Designing a minibinder against a DUF3037 protein

The target is a DUF3037 domain-containing protein from Actinomycetes, and the sequence used here may be just one domain of it.

Target sequence: MSTHLSPSLGFDYALLQAVPRVDRGERINVGALLYCKQADFLAAEIHIDAARLRALDPEVDLTGVTDALEAIRAICAGDPKAGQAGAGTLRSRFGWLTAPRSAVVQTGPVHGGLTADPTAELARLMNRLVR

Its site mixes helix and loop. Gln84, Ala85, Arg91, Ser92, Gly95 and Trp96 lie in helices, while Gly88, Thr89 and the stretch from Ala99 to Ala103 lie in loops.

Starting binder: MKSLKEQAIELAEEIAEEAIRKKVKGELAQSYQRAVALANKIKTLDYDDEDLKDILALFKEVYEKIKQ

Predicted starting complex, target first:
């Protein structure tokens, strides 16, 4: 059982992935999405390496990829421009964001972990798995 | 009287039927796929009523957009 200085919070995360040719299924990590219920935390971070993405598909629509990723951040933030998708509980938003679909920007499988600081954890995931 | 869970699952089925009938593409196709996938999650995971109310509201919006 945790003490008053308990550092461990359960979290879920998923990678955000660009799939320039959905029919080929090749993908590059372009962000991470993290949900922590106990900290009331839902956020995404984005990083696009344009050279790597263009190596997979020279005709990739980088603006389209960027716009799709920013829409994900808007849902996390509850931005009114996200409509009903941004209006629900953080858990319902995370469920919607991680629902699989055929799109140029997709979310990978959900993984779990423990962290003392969800903001720092998201930064670590970005550095280790995305950048 | 149907539970929130049952209402959401049934609406996702209606969303899928309408989306297929209209051969929706683009963002509408992504939305229906997400609705079906999320409905499958709520069949096996234990979402509370607050979550389900918001999911149901979201599915209603998706359905309205597809029917337009």
């Amino acid at each position: 059982m945790s003490t008053h200085l308990s550092p461990s919070l359960g979290f879920d995360y998923a990678l955000l992935q660009a799939v320039p040719r959905v029919d080929r299924g090749e993908r590059i990590n372009v962000g991470a999405l993290l949900y922590c219920k106990q900290a009331d935390f839902l956020a995404a971070e984005i990083h696009i390496d344009a050279a790597r993405l263009r190596a997979l598909d020279p005709e990739v629509d980088l603006t389209g990829v960027t716009d799709a990723l920013e829409a994900i951040r808007a849902i996390c933030a509850g931005d009114p421009k996200a409509g009903q998708a941004g209006a629900g509980t953080l858990r319902s938003r995370f469920g919607w964001l991680t629902a699989p679909r055929s799109a140029v920007v997709q979310t990978g499988p959900v993984h779990g972990g423990l962290t003392a600081d969800p903001t720092a954890e998201l930064a670590r995931l970005m550095n280790r798995l995305v950048r | 009287m149907k539970s929130l869970k049952e209402q959401a699952i049934e609406l996702a089925e209606e969303i899928a039927e309408e989306a297929i009938r209209k051969k929706v593409k683009g963002e509408l196709a992504q939305s229906y796929q997400r609705a079906v996938a999320l409905a499958n999650k709520i069949k096996t995971l234990d979402y509370d009523d607050e979550d389900l109310k918001d999911i149901l509201a979201l599915f209603k919006e998706v359905y309205e957009k597809i029917k337009q």

This 68-residue minibinder meets the site with its second and third helices and the loop between them. Each variant is built from, and compared with, the best design so far, called the incumbent. All structures and effects described here are computed predictions and may not reflect real binding.

What does p.Asp54Glu do in the binder's third helix? The calculation strongly disfavors it. Asp54 rests against target Gly88 and hydrogen-bonds to the Thr89 backbone, whereas the variant cannot be placed reliably. Since the charge is unchanged, the extra methylene probably spoils a close fit.

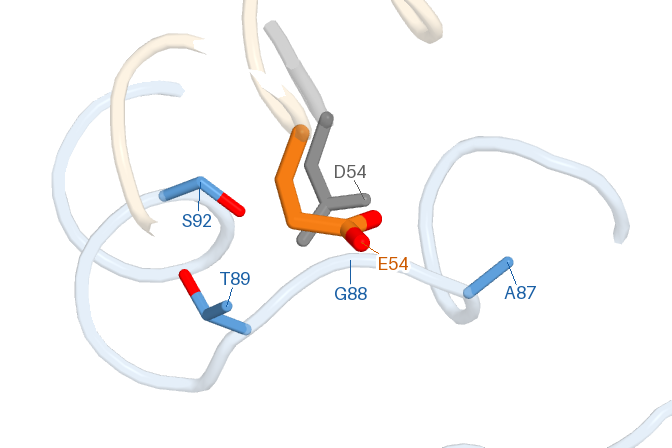
The p.Asp54Glu substitution near target Gly88, Thr89 and Ser92, with the old side chain gray, the new one orange and target residues blue. Only one of the repeated predictions is pictured each time, with dashes for its possible hydrogen bonds; the text follows the consensus of the predictions, so the two can differ.

How do p.Glu50His and p.Phe59Val fare in the same helix? Together they are predicted to destabilize the complex greatly, leaving its arrangement uncertain. Binder Glu50 touches target Thr89, while Phe59 only grazes Trp96. Shrinking the phenylalanine might disturb the binder's own core, but the two effects cannot be separated.

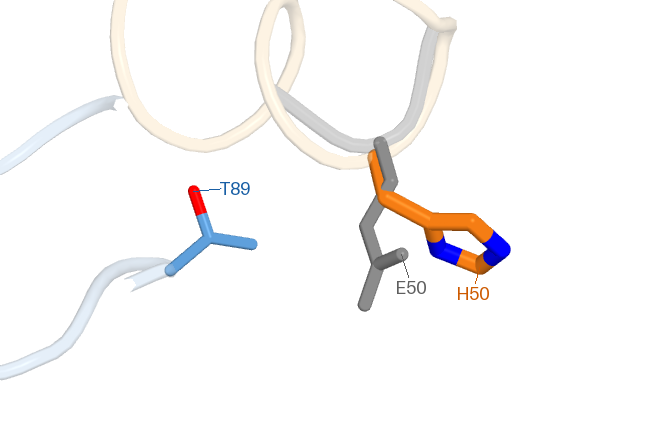
The p.Glu50His substitution beside target Thr89, overlaid on the incumbent's pose.

What about p.Tyr47Phe in the binder's loop with p.Leu58Asn in its third helix? This pair is disfavored by the calculation. Phe47 still meets target Arg91, and Asn58 keeps leucine's neighbors, Gln84, Ala85 and Trp96, though binder Gln30 loses touch with Arg101. A polar amide may suit that largely nonpolar patch less well, but the missing tyrosine hydroxyl could also matter.

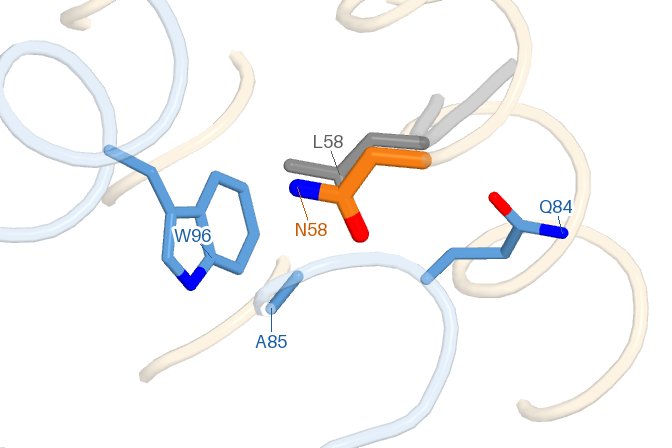
The p.Leu58Asn substitution among target Gln84, Ala85 and Trp96.

What happens with p.Lys41Gln and p.Asp51Trp? The calculation disfavors them heavily and settles on no clear arrangement. Lys41, in the binder's second helix, hydrogen-bonds to target Thr98. Asp51, in the third, hydrogen-bonds to Thr89 and forms a salt bridge with Arg91. A bulky, neutral tryptophan cannot supply that charge pairing, which plausibly contributes.

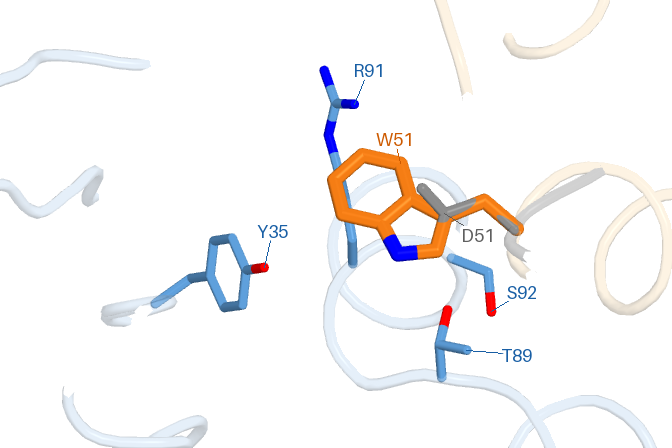
The p.Asp51Trp substitution near target Thr89, Arg91 and Ser92, overlaid on the incumbent's pose.

How does the aromatic pair p.Lys41Tyr and p.Leu58Phe compare? It is predicted to be strongly destabilizing, with no dependable placement of the binder. Rigid rings replace the lysine that reaches target Thr98 and the leucine beside Ala85 and Trp96. Either could crowd the interface.

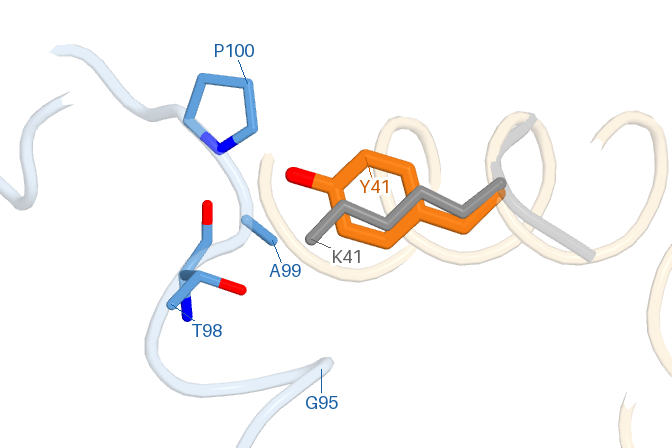
The p.Lys41Tyr substitution near target Gly95, Thr98 and Pro100, overlaid on the incumbent's pose.

What if p.Asp46Ala accompanies p.Asp54Glu? The variant is strongly disfavored by the calculation, and its position is unresolved. Binder loop residue Asp46 bonds to target Arg91 through its backbone, which alanine could also do. Glu54 is enough for a similar result alone, so little is learned about Ala46.

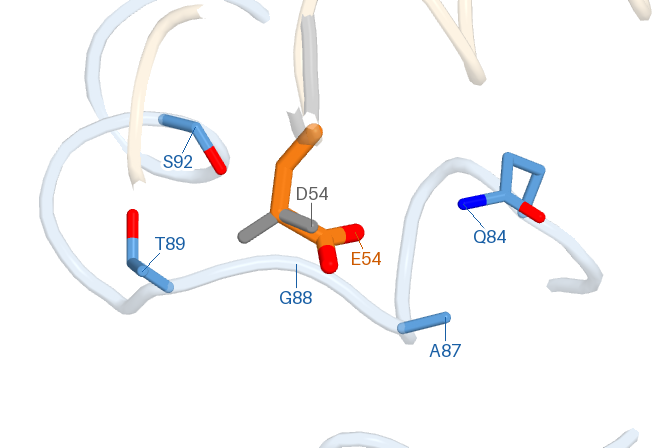
The p.Asp54Glu substitution near target Gly88, Thr89 and Ser92, overlaid on the incumbent's pose.

Does p.Ser31Ala, in the binder's second helix, make a difference? It is predicted to destabilize the complex. Serine and alanine both merely brush target Trp96, so the contacts do not explain the loss.

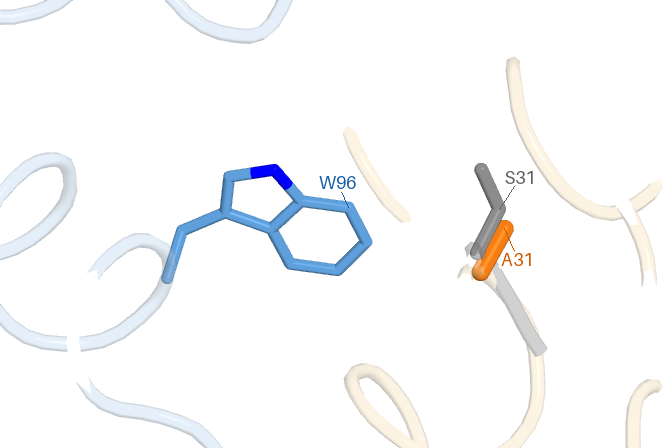
The p.Ser31Ala substitution near target Trp96.

And p.Gln30Met, one position earlier? The calculation disfavors it by a wide margin. Gln30 lies against target Arg101 and Ala103, but with methionine the model cannot locate the binder with confidence. The side chains are similar in size, suggesting that this loop prefers the polar amide.

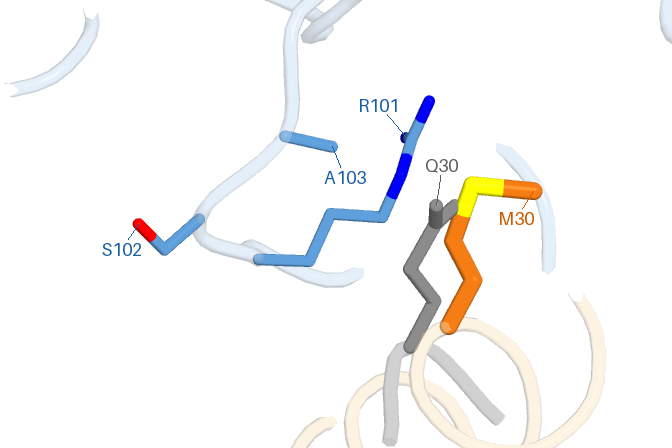
The p.Gln30Met substitution beside target Arg101, Ser102 and Ala103.

What comes of combining p.Ala37Glu with p.Asp54Glu? A large destabilization is predicted, without a trustworthy structure. Ala37, in the binder's second helix, sits against target Ala99 and Pro100, seemingly a poor home for a long, charged side chain. However, Glu54 could account for the result by itself.

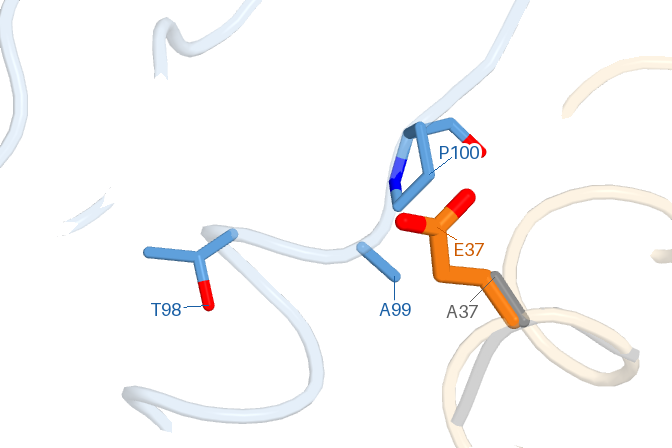
The p.Ala37Glu substitution near target Thr98, Ala99 and Pro100, overlaid on the incumbent's pose.

How do p.Gln33Glu and p.Arg34Gln play out in the second helix? They are strongly favored by the calculation, and this variant becomes the incumbent. Binder Arg34 had put a positive charge close to target Arg101. Gln34 removes it, stays against Trp96, Ala99 and Arg101, and adds a hydrogen bond to the Trp96 backbone. Glu33 keeps its predecessor's contact with Arg101 and bond to the Ser102 backbone, while gaining a bond to the Ser102 side chain. Gln30 lets go of Arg101. Less repulsion and better hydrogen bonding probably both help, though neither substitution is isolated here.

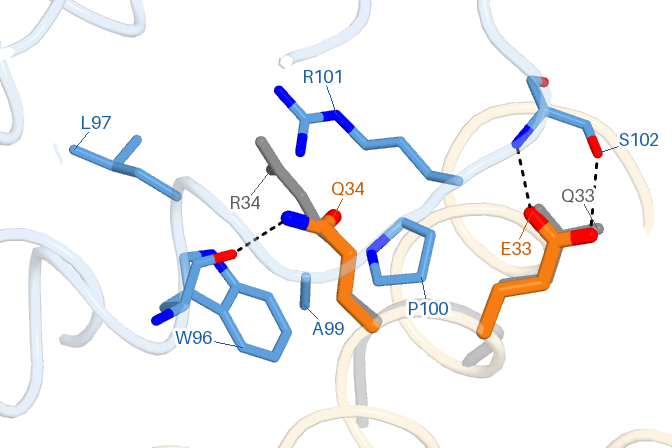
The p.Gln33Glu and p.Arg34Gln substitutions beside target Trp96, Ala99, Arg101 and Ser102.

What follows from p.Glu33Lys with p.Glu61Asp? The pair is predicted to destabilize the complex. Lys33 makes no lasting target contact, giving up the bonds to Ser102, perhaps because Arg101 repels it. In the third helix, the shorter Asp61 still touches target Gln84 but loses glutamate's bond to its backbone. Nearby contacts rearrange, and even a new salt bridge from binder Glu27 to Arg101 does not compensate.

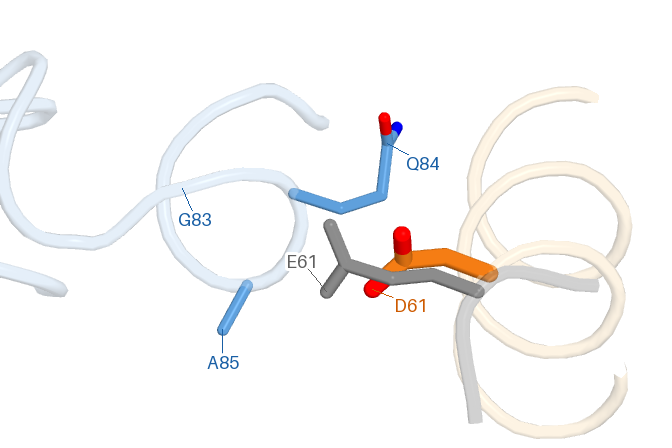
The p.Glu61Asp substitution near target Gly83, Gln84 and Ala85.

How do the neutral replacements p.Asp51Gln and p.Asp54Thr fare? The calculation sharply disfavors them and gives no reliable complex. Both remain polar, but Gln51 cannot form the salt bridge to target Arg91, and Thr54 may not reproduce aspartate's bond to the Thr89 backbone. Either change could be responsible.

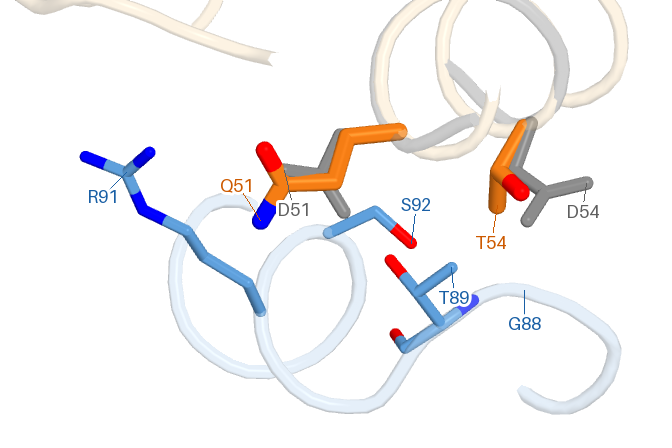
The p.Asp51Gln and p.Asp54Thr substitutions near target Thr89 and Arg91, overlaid on the incumbent's pose.

What about p.Gln30Met alongside p.Glu33Gln? This combination is predicted to destabilize the complex substantially. Met30 spreads across target Arg101, Ser102 and Ala103, where Gln30 touched only Ala103, and binder Glu27 and Gln34 gain polar links to Arg101. Yet Gln33 retains only the bond to the Ser102 backbone. The weakened hold at position 33 may matter, although Met30 is also costly on its own in the starting design.

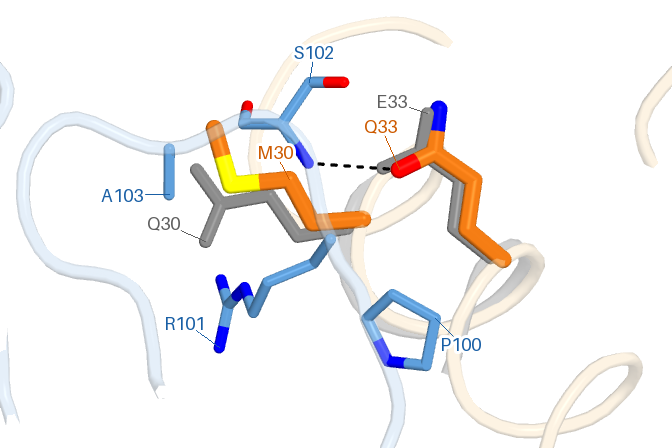
The p.Gln30Met and p.Glu33Gln substitutions beside target Arg101, Ser102 and Ala103.

What does trimming the second helix with p.Gln34Ala and p.Ala37Gly do? The calculation favors it, and both substitutions enter the incumbent. Ala34 touches only target Trp96 and no longer bonds to its backbone, while Gly37 hardly reaches Ala99 and Pro100. Binder Glu33, however, now nestles against Pro100 and Ser102. The smaller residues may let the helix settle more comfortably along the loop.

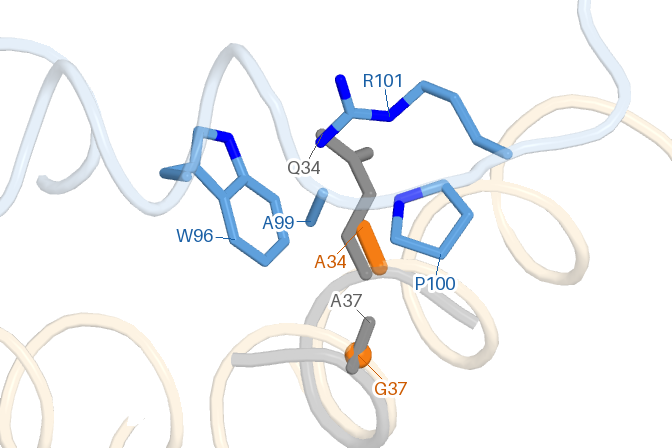
The p.Gln34Ala and p.Ala37Gly substitutions near target Trp96, Ala99, Pro100 and Arg101.

How about p.Asp46Trp with p.Leu58Met? The predicted effect is a major destabilization. Trp46 preserves the backbone bond to target Arg91, Met58 adds Ser92 to leucine's partners, and binder Val62 reaches Trp96, while Glu33 slips off Pro100. These contacts do not explain so large a loss, though removing a negative charge near Arg91 might contribute.

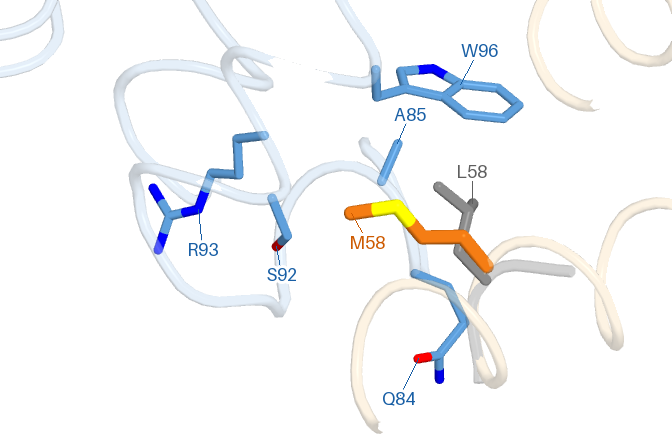
The p.Leu58Met substitution among target Gln84, Ala85, Ser92 and Trp96.

What if leucines come in through p.Asp46Leu and p.Glu61Leu? They are heavily disfavored by the calculation, and the binder's placement becomes doubtful. Leu61 cannot make glutamate's hydrogen bond to the target Gln84 backbone, and Leu46 removes an acid near Arg91. These positions may prefer polar groups, but their shares are unknown.

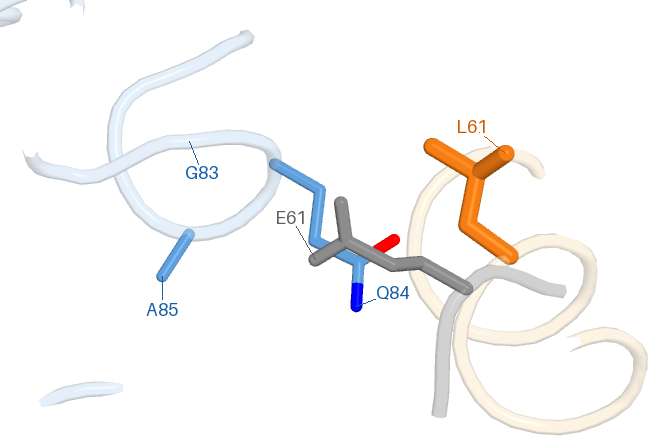
The p.Glu61Leu substitution near target Gly83, Gln84 and Ala85.

What does p.Ala34Gln do with Gly37 in place? It is predicted to stabilize the complex and is carried forward. Gln34 regains its bond to the target Trp96 backbone and its contacts with Ala99 and Arg101. Binder Gln30 returns to Arg101, Glu33 leaves Pro100, and Lys41 trades a bond to the Gly95 backbone for simple contact. Since glutamine outperforms alanine here, the earlier gain from trimming can be credited to Gly37.

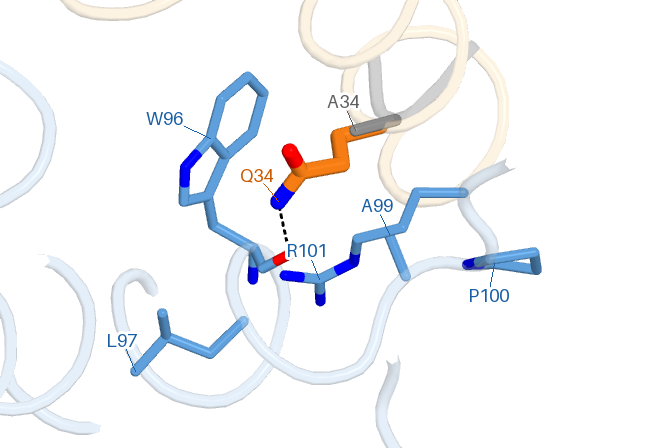
The p.Ala34Gln substitution beside target Trp96, Ala99 and Arg101.

How do p.Leu38Thr and p.Asp54Phe compare with this incumbent? The calculation strongly disfavors them, with no convincing arrangement emerging. Threonine offers less nonpolar surface where Leu38, in the binder's second helix, covers target Gly95 and Trp96. Phenylalanine brings bulk beside Gly88 and cannot replace aspartate's bond to Thr89. Both are plausible causes.

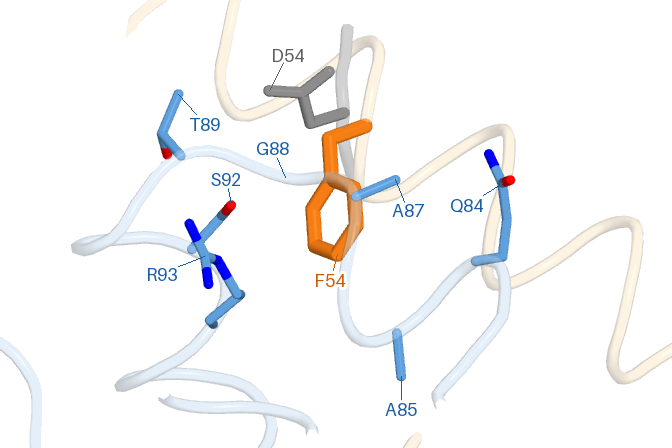
The p.Asp54Phe substitution near target Gly88, Thr89 and Ser92.

And what does p.Gln34Asp do? It is predicted to destabilize the complex severely, leaving the binder's position unclear. An acid near target Arg101 might seem attractive, but aspartate lacks the amide that can donate a hydrogen bond to the Trp96 backbone. Alanine lacks it too and is tolerated, so burying a charge against Trp96 and Ala99 is the likelier problem.

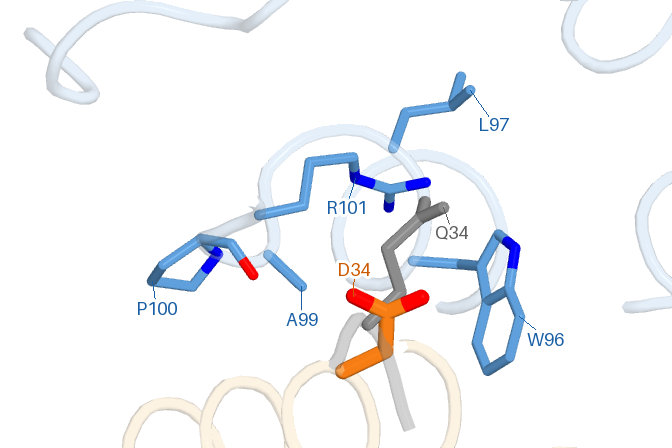
The p.Gln34Asp substitution beside target Trp96, Ala99 and Arg101.

The best design overall carries p.Gln33Glu, p.Arg34Gln and p.Ala37Gly. The calculation strongly favors it over the start and models its interface with confidence.

Final binder: MKSLKEQAIELAEEIAEEAIRKKVKGELAQSYEQAVGLANKIKTLDYDDEDLKDILALFKEVYEKIKQ

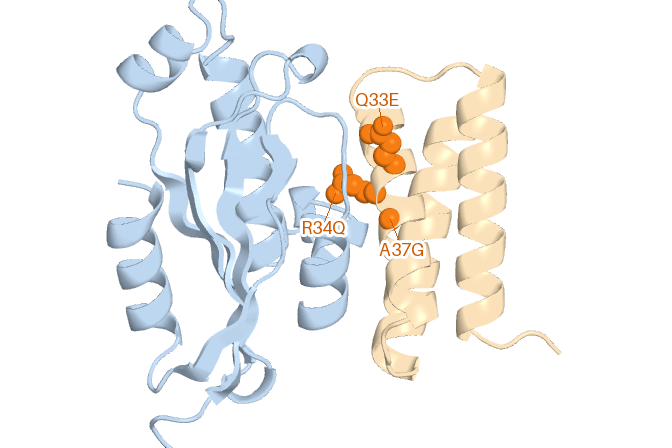
The final complex, with the target pale blue, the binder pale orange and the side chains that differ from the start as orange spheres.

Along the target's Trp96 to Ala103 stretch, the predictions favor polar Gln30, an acidic Glu33 bonding to Ser102, a neutral Gln34 bonding to the Trp96 backbone, and a tiny Gly37 opposite Ala99 and Pro100. They also favor keeping binder Ser31, for reasons the contacts leave open.

Elsewhere they favor the starting residues: short acids at binder positions 51 and 54 facing target Arg91 and Thr89, leucines at 38 and 58 against Trp96, Lys41 reaching Thr98, Glu61 reaching Gln84, and Asp46 and Tyr47 beside Arg91. Of these, only Asp54 is tested alone, so the rest are less certain. The predictions argue against lengthening position 54, methionine at 30, lysine at 33 and a charge of either sign at 34. Extra contact is not enough in these models, and well-placed polar groups with room to fit appear to count for more.